The target was a DNA-packaging protein from Lactobacillus, with this sequence: MSIKSLLTTVEPEDLQDVKNFCKVDGDLEDQEITGMMLSARRDIIGQVGDRIDDFFDDNWNFKYAVWLKTYHSYNNRDTSSNAMTFEIQDTYNSTINAMKDDYRYRVWLEDKENDHDDGERNEN

The starting design was a 94-residue minibinder: SPVTLDEKEIEEARKLFRKGLSMKKNGVSPEEILEVMKSEPIYKKVAEVVKTNPDLSPYSDIDFENPSPAELQFILVAFVFVIIEMEWLLEAAQ

The two are predicted to dock like this:
Amino acid sequence: MSIKSLLTTVEPEDLQDVKNFCKVDGDLEDQEITGMMLSARRDIIGQVGDRIDDFFDDNWNFKYAVWLKTYHSYNNRDTSSNAMTFEIQDTYNSTINAMKDDYRYRVWLEDKENDHDDGERNEN
Amino acid sequence: SPVTLDEKEIEEARKLFRKGLSMKKNGVSPEEILEVMKSEPIYKKVAEVVKTNPDLSPYSDIDFENPSPAELQFILVAFVFVIIEMEWLLEAAQ
Repeated sequence: MSIKSLLTTVEPEDLQDVKNFCKVDGDLEDQEITGMMLSARRDIIGQVGDRIDDFFDDNWNFKYAVWLKTYHSYNNRDTSSNAMTFEIQDTYNSTINAMKDDYRYRVWLEDKENDHDDGERNEN
Repeated sequence: SPVTLDEKEIEEARKLFRKGLSMKKNGVSPEEILEVMKSEPIYKKVAEVVKTNPDLSPYSDIDFENPSPAELQFILVAFVFVIIEMEWLLEAAQ
């Protein structure tokens, strides 16, 4: 899935996963939860990087970060807060930092391979 | 039947999670953090909760007994979701 798609569209299966995690029944809040998920994706991708279009495909850190942030946003829209509120934010940031480390390595690998592939050939 | 945590065990899990996360933020190696976390009795029980609870099945492939250093991050996330699920079950039972 492209980064453009991740920033604009939440697939029904992804929405249902988050709803199950948040213990939400029915579809009355689907648009609001979708907005929270898109906001989380924008925050994560903005912090990690967008040079590698498939970096977030099948990425469990990305999936878990979206779940953590959406759960946090969903449960903190009301007066009662989750007892884990600060821990959820700290774990979210730690998960983003893990992705940043992986992303930096992937960029380094692509730069190394592009230098090798893009080596000049002078044909006479 | 699913393994669950009582209120005291939830607090033990929370304390261990906070310790592991704090060590990570202070630059302690993943190997040392994992040794510290594995030394606590609650760690094994958290692993059993993950293994026996269907809502936590995405974490069931984590090797809690012999984790790689890379798996530390997944174990910390698993602790968060275990604590959330157990607190939800505790509140639902009251």

Nothing here was measured; all structures and outcomes are computed predictions.

The first trial made two swaps in the binder's fourth helix, Val77Ser and Glu87Phe, and it ranked lower than the start. Val77 had rested against the target's Tyr64, while the binder's Glu87 had only grazed target residues Ala83 and Met84. The variant could not be placed reliably. Serine may have been a poor partner for an aromatic ring, but either swap could have been responsible.

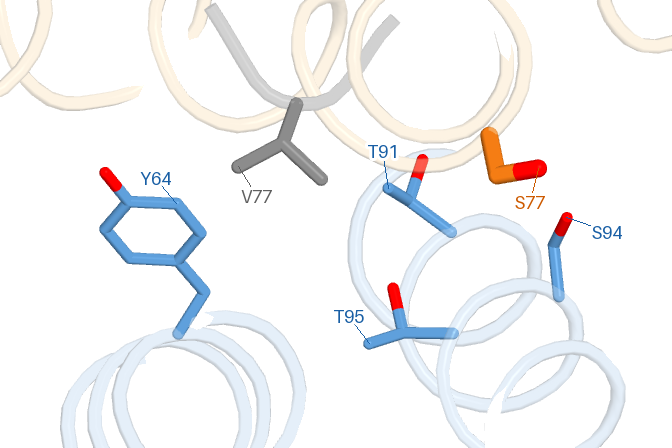
Val77Ser is overlaid on the earlier pose near target Tyr64, Thr91 and Thr95, with the old side chain gray, the new one orange and target residues blue. These views use one predicted model apiece and draw its polar contacts as dashes; the description keeps to bonds found in a majority of the models.

The second trial, again from the start, combined Arg18Met with Val77Asp and was predicted to bind far more weakly. Arg18, in the first helix, had formed a salt bridge with the target's Glu87, which methionine cannot do. Aspartate brought a charge to the nonpolar contact with target Tyr64. Both were plausible costs, though no dependable complex emerged to check them against.

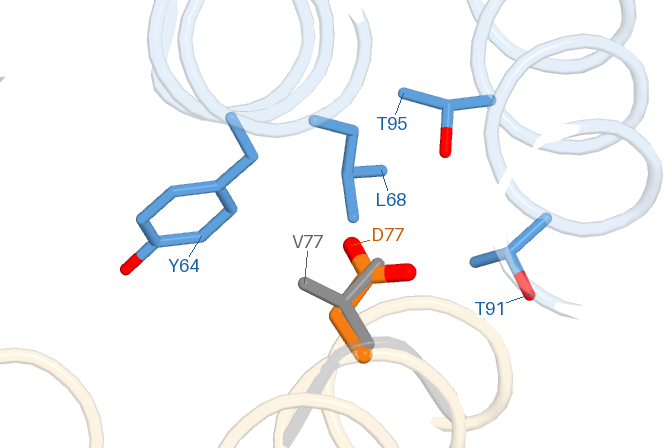
Val77Asp is overlaid on the earlier pose beside target Tyr64, Leu68, Thr91 and Thr95.

The third trial, Ser60Phe in a binder loop, was expected to enhance affinity greatly. Serine had made no lasting contact, whereas phenylalanine lay against the target's Tyr64, probably burying more of that ring. Next door, binder Tyr59 exchanged its packing against Tyr64 for a backbone hydrogen bond, and gained packing and a hydrogen bond with target Asp17. This became the running best.

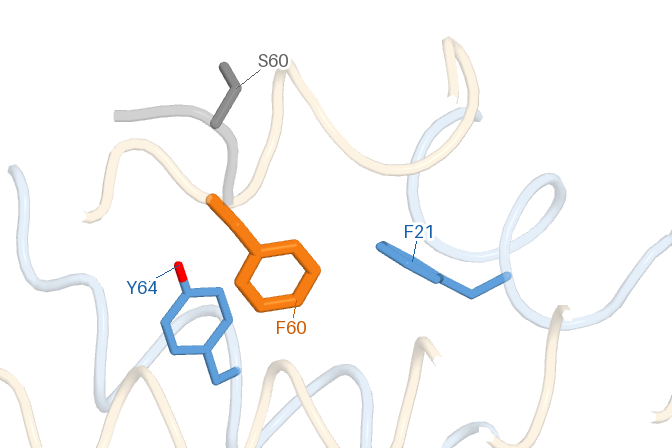
Ser60Phe is shown near target Phe21 and Tyr64, with the old binder superimposed on the new pose.

In the fourth trial, Tyr59Asn, Phe60Leu and Phe81Met together ranked far lower than the running best. In the loop, Tyr59 had reached the target's Asp17, Phe21, Tyr64 and Trp67, but asparagine met only its Trp60. Leu60 still touched target Tyr64. On the fourth helix, Met81 kept target Phe21 and Trp67 but traded Leu68 for Tyr64. Removing three rings probably left the interface less well filled, though their shares could not be separated.

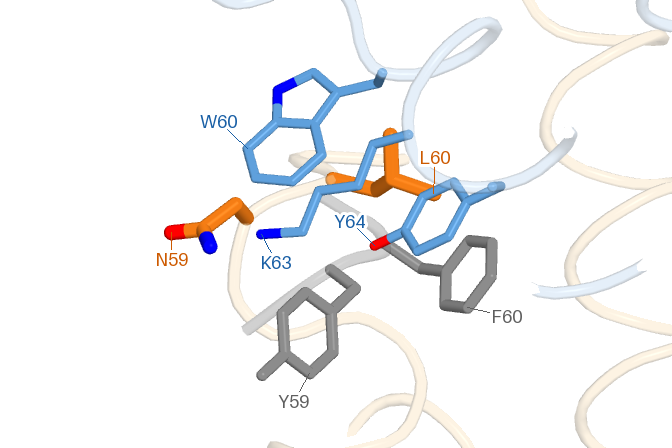
Tyr59Asn and Phe60Leu appear with target Trp60, Lys63 and Tyr64, with the old binder superimposed on the new pose.

Arg18Asn, the fifth trial, left predicted affinity about the same and was not kept. The salt bridge to the target's Glu87 became a hydrogen bond, suggesting that a neutral polar partner could serve there too.

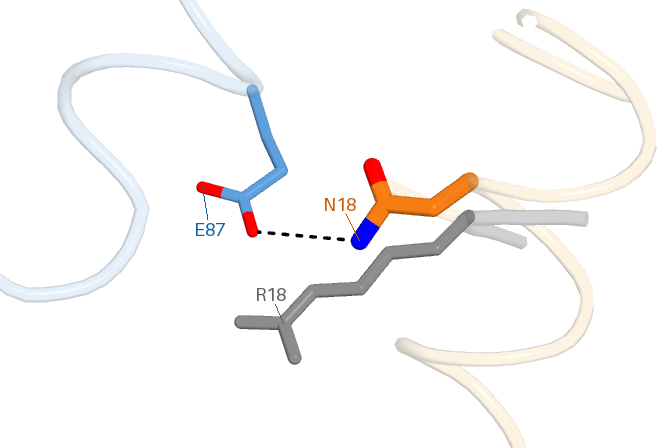
Arg18Asn is shown beside target Glu87.

The sixth trial paired Lys25Asn in the first helix with Phe74Ile in the fourth, and ranked level with the running best. Position 25 lost its salt bridge to the target's Asp90. Isoleucine retained phenylalanine's contact with target Tyr64, though not with Trp60. The lost contacts seemed dispensable in this setting, and neither swap was carried forward.

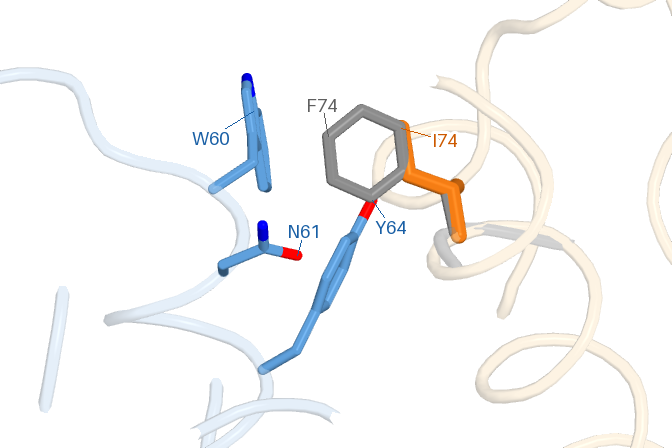
Phe74Ile is shown with target Trp60, Asn61 and Tyr64.

The seventh trial, Phe81Val, was expected to reduce affinity. Phenylalanine had spanned a hydrophobic patch formed by the target's Phe21, Trp67 and Leu68, and valine reached only Phe21. Binder Val80 and Ile84 picked up contacts nearby, but these apparently could not make up for the shorter side chain.

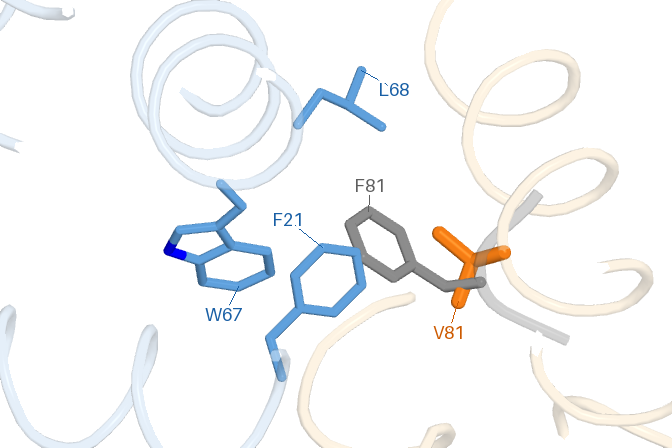
Phe81Val is shown among target Phe21, Trp67 and Leu68.

With Tyr59Phe, in the eighth trial, the ranking hardly moved. Removing the hydroxyl cost the hydrogen bond to the target's Asp17. The ring still lay against target Asp17 and Trp67, now touching Trp60 in place of Phe21, and the backbone hydrogen bond to Tyr64 survived. That seemed sufficient in this design. The running best kept its tyrosine.

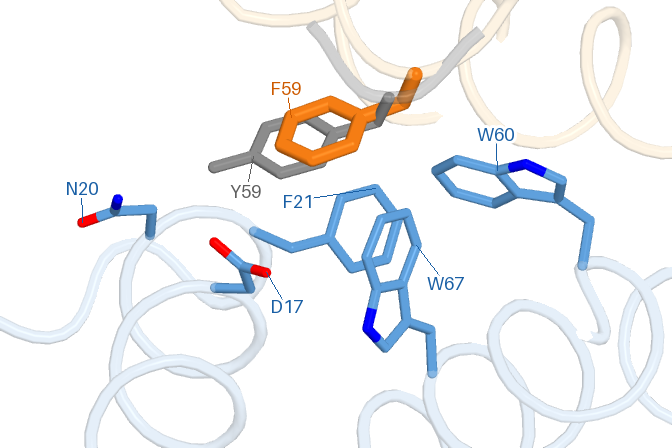
Tyr59Phe is shown with target Asp17, Phe21, Trp60 and Trp67.

The ninth trial made the single swap Val77Arg, and the variant was predicted to bind far more weakly. The prediction settled on no clear arrangement of the two proteins. Serine, aspartate and now arginine had all appeared in lower-ranked designs, which suggested that the space beside the target's Tyr64 suited a compact, nonpolar side chain.

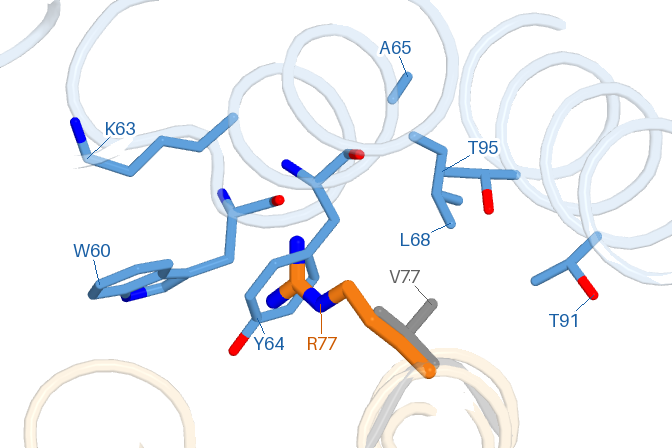
Val77Arg is overlaid on the earlier pose among target residues including Tyr64, Leu68, Thr91 and Thr95.

The tenth trial joined Phe60Val to Glu85Asp and ranked lower. On the fourth helix, aspartate preserved glutamate's salt bridge to the target's Lys23. In the loop, valine scarcely reached target Tyr64, where phenylalanine had packed. The lost ring was therefore the likelier cause, although neither swap was tried alone.

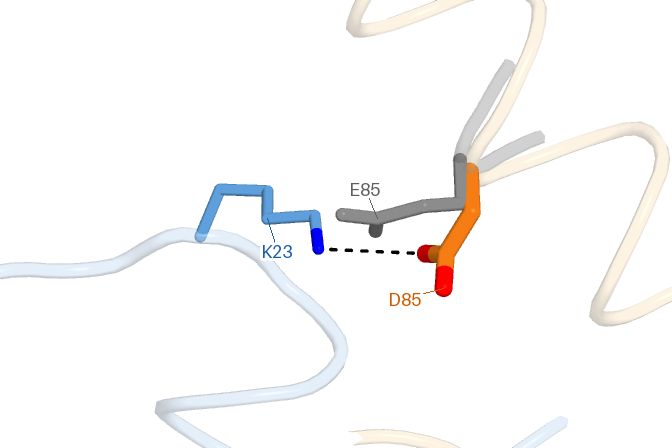
Glu85Asp is shown beside target Lys23.

The eleventh trial brought together Arg14Leu, Gln73His and Phe74Tyr, and the design was predicted to bind more tightly. In the first helix, Arg14 had only brushed the target's Met84, whereas leucine leaned on its Glu87. In the fourth helix, His73 gave up glutamine's hydrogen bonds to target Ser94 and Thr95 but still packed there, and reached Ala98. Both His73 and Tyr74 hydrogen-bonded to target Asn61, with Tyr74 staying against Tyr64.

Elsewhere, binder Lys24 lost its hydrogen bond to target Ser94, and binder Tyr59 let go of target Asp17. An asparagine amide can both donate and accept hydrogen bonds, so the pairing at Asn61 may have outweighed these losses, but no single swap could be credited. All three entered the running best.

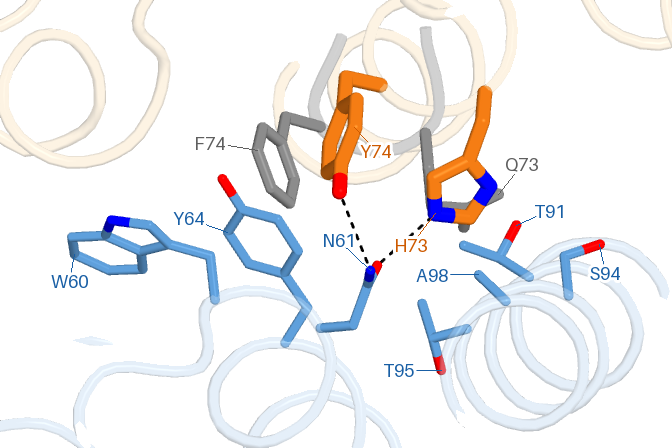
Gln73His and Phe74Tyr are shown with target Asn61, Tyr64, Ser94, Thr95 and Ala98.

Phe60Trp, the twelfth trial, ranked far lower than this new running best. Phenylalanine had sat against the target's Tyr64, and with tryptophan the binder's placement became uncertain. The larger double ring may not have fitted, so the position seemed to need a particular size as well as aromatic character.

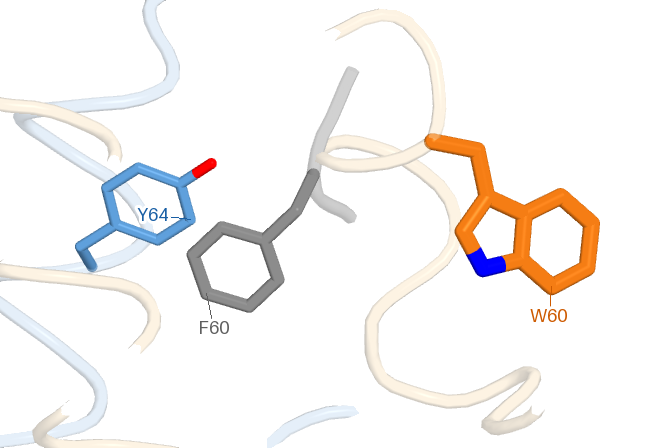
Phe60Trp is overlaid on the earlier pose beside target Tyr64.

In the thirteenth trial, Tyr74Lys was expected to reduce affinity sharply. Tyrosine had hydrogen-bonded to the target's Asn61 and packed against both Asn61 and Tyr64, while lysine merely skimmed Tyr64. Since phenylalanine and isoleucine had been tolerated without that hydrogen bond, lost packing or the added charge seemed the better explanation.

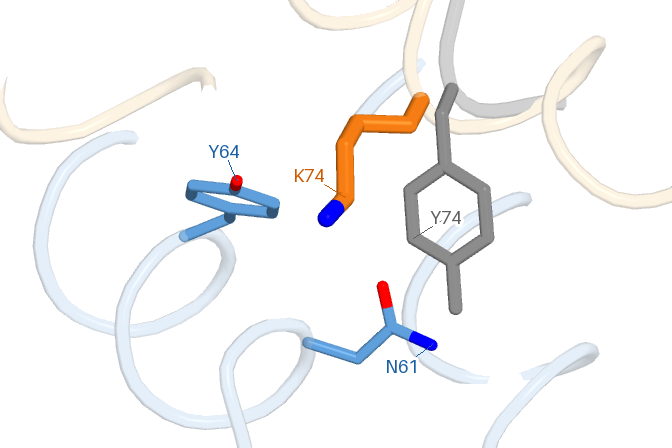
Tyr74Lys is shown with target Asn61 and Tyr64.

The fourteenth trial made Tyr59Phe in the current running best, and it ranked far lower. Tyrosine had lain against the target's Trp60 and Trp67, with a backbone hydrogen bond to Tyr64. Phenylalanine lost all of these and packed against Tyr64 instead, while binder Phe60 lost its own hold on that residue. The same swap had been neutral earlier, so its effect apparently depended on the surrounding design. The contacts did not explain why the loop responded differently.

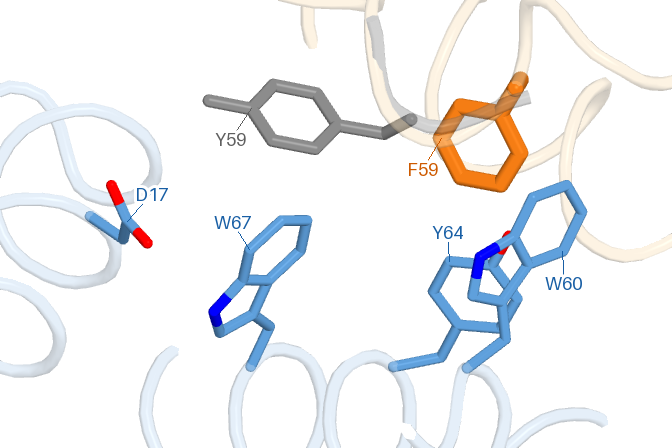
Tyr59Phe is shown with target Asp17, Trp60, Tyr64 and Trp67.

The fifteenth trial, Phe81Asn, gave a design predicted to bind much more weakly. Phenylalanine had by now been touching the target's Phe21, Tyr64, Trp67 and Leu68, and the variant yielded no trustworthy complex. A small polar amide was presumably a poor match for that hydrophobic patch.

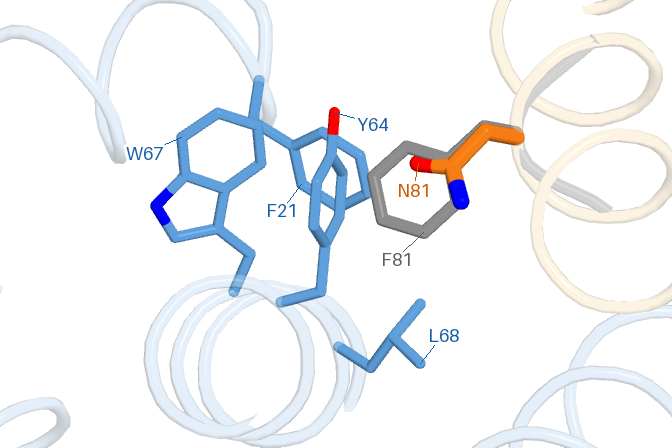
Phe81Asn is overlaid on the earlier pose among target Phe21, Tyr64, Trp67 and Leu68.

The sixteenth trial combined Leu14Arg and Leu21Val in the first helix and was expected to enhance affinity. The restored arginine packed against the target's Glu87, as leucine had, and added a salt bridge. Val21 kept the contact with target Asp90 and also met Phe86, as did binder Phe17 and Arg18. The helix may have seated more snugly, though either swap could have driven the gain. Both were kept.

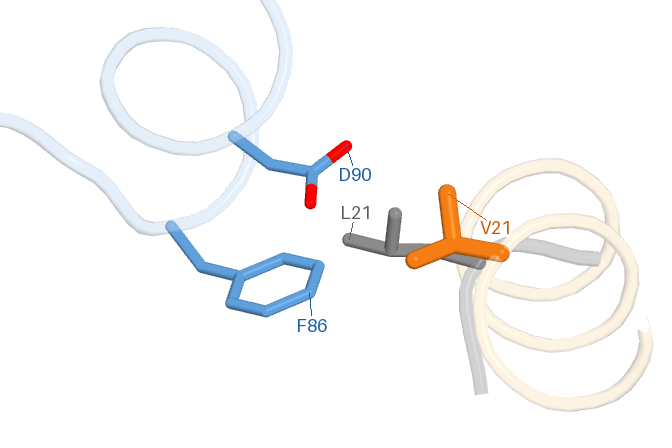
Leu21Val is shown with target Phe86 and Asp90.

That design was the best overall, ranking far higher than the start, with a confidently predicted interface. It carried Leu21Val, Ser60Phe, Gln73His and Phe74Tyr, and its sequence was: SPVTLDEKEIEEARKLFRKGVSMKKNGVSPEEILEVMKSEPIYKKVAEVVKTNPDLSPYFDIDFENPSPAELHYILVAFVFVIIEMEWLLEAAQ

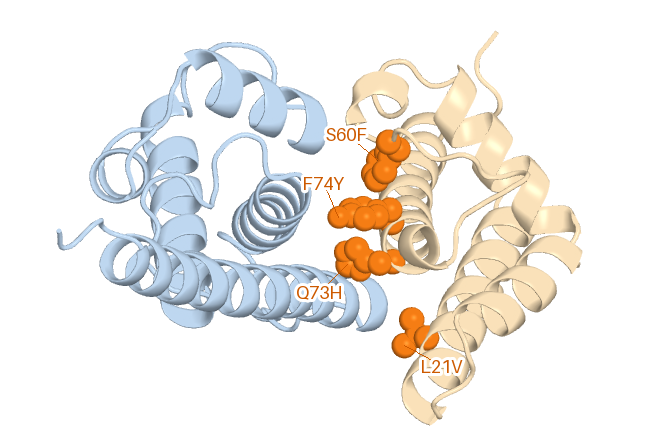
The final complex shows the target in pale blue and the binder in pale orange, with side chains that differ from the start as orange spheres.

So what did this target want from a binder? Above all, the predictions favored well-fitted nonpolar contact around the target's Tyr64 and the neighboring Phe21, Trp67 and Leu68. On the binder, that meant phenylalanine at 60 and 81, a compact valine at 77, and a side chain at 74 able to pack against Tyr64. Tyrosine was the safer choice at 59.

Around that core, the predictions favored a design with binder His73 and Tyr74 bonded to target Asn61, and with binder Arg14 and Val21 meeting target Glu87 and Phe86, though these arrived in groups. Binder Asp55 and Glu85 paired with target Lys23, but their charges were never removed to test their worth. The salt bridges from binder positions 18 and 25 appeared more negotiable.

The predictions argued against charged or polar side chains at binder position 77, small ones at 81, lysine at 74, and either tryptophan or small residues at 60. They also warned against assuming that a swap tolerated in one design would be tolerated in the next.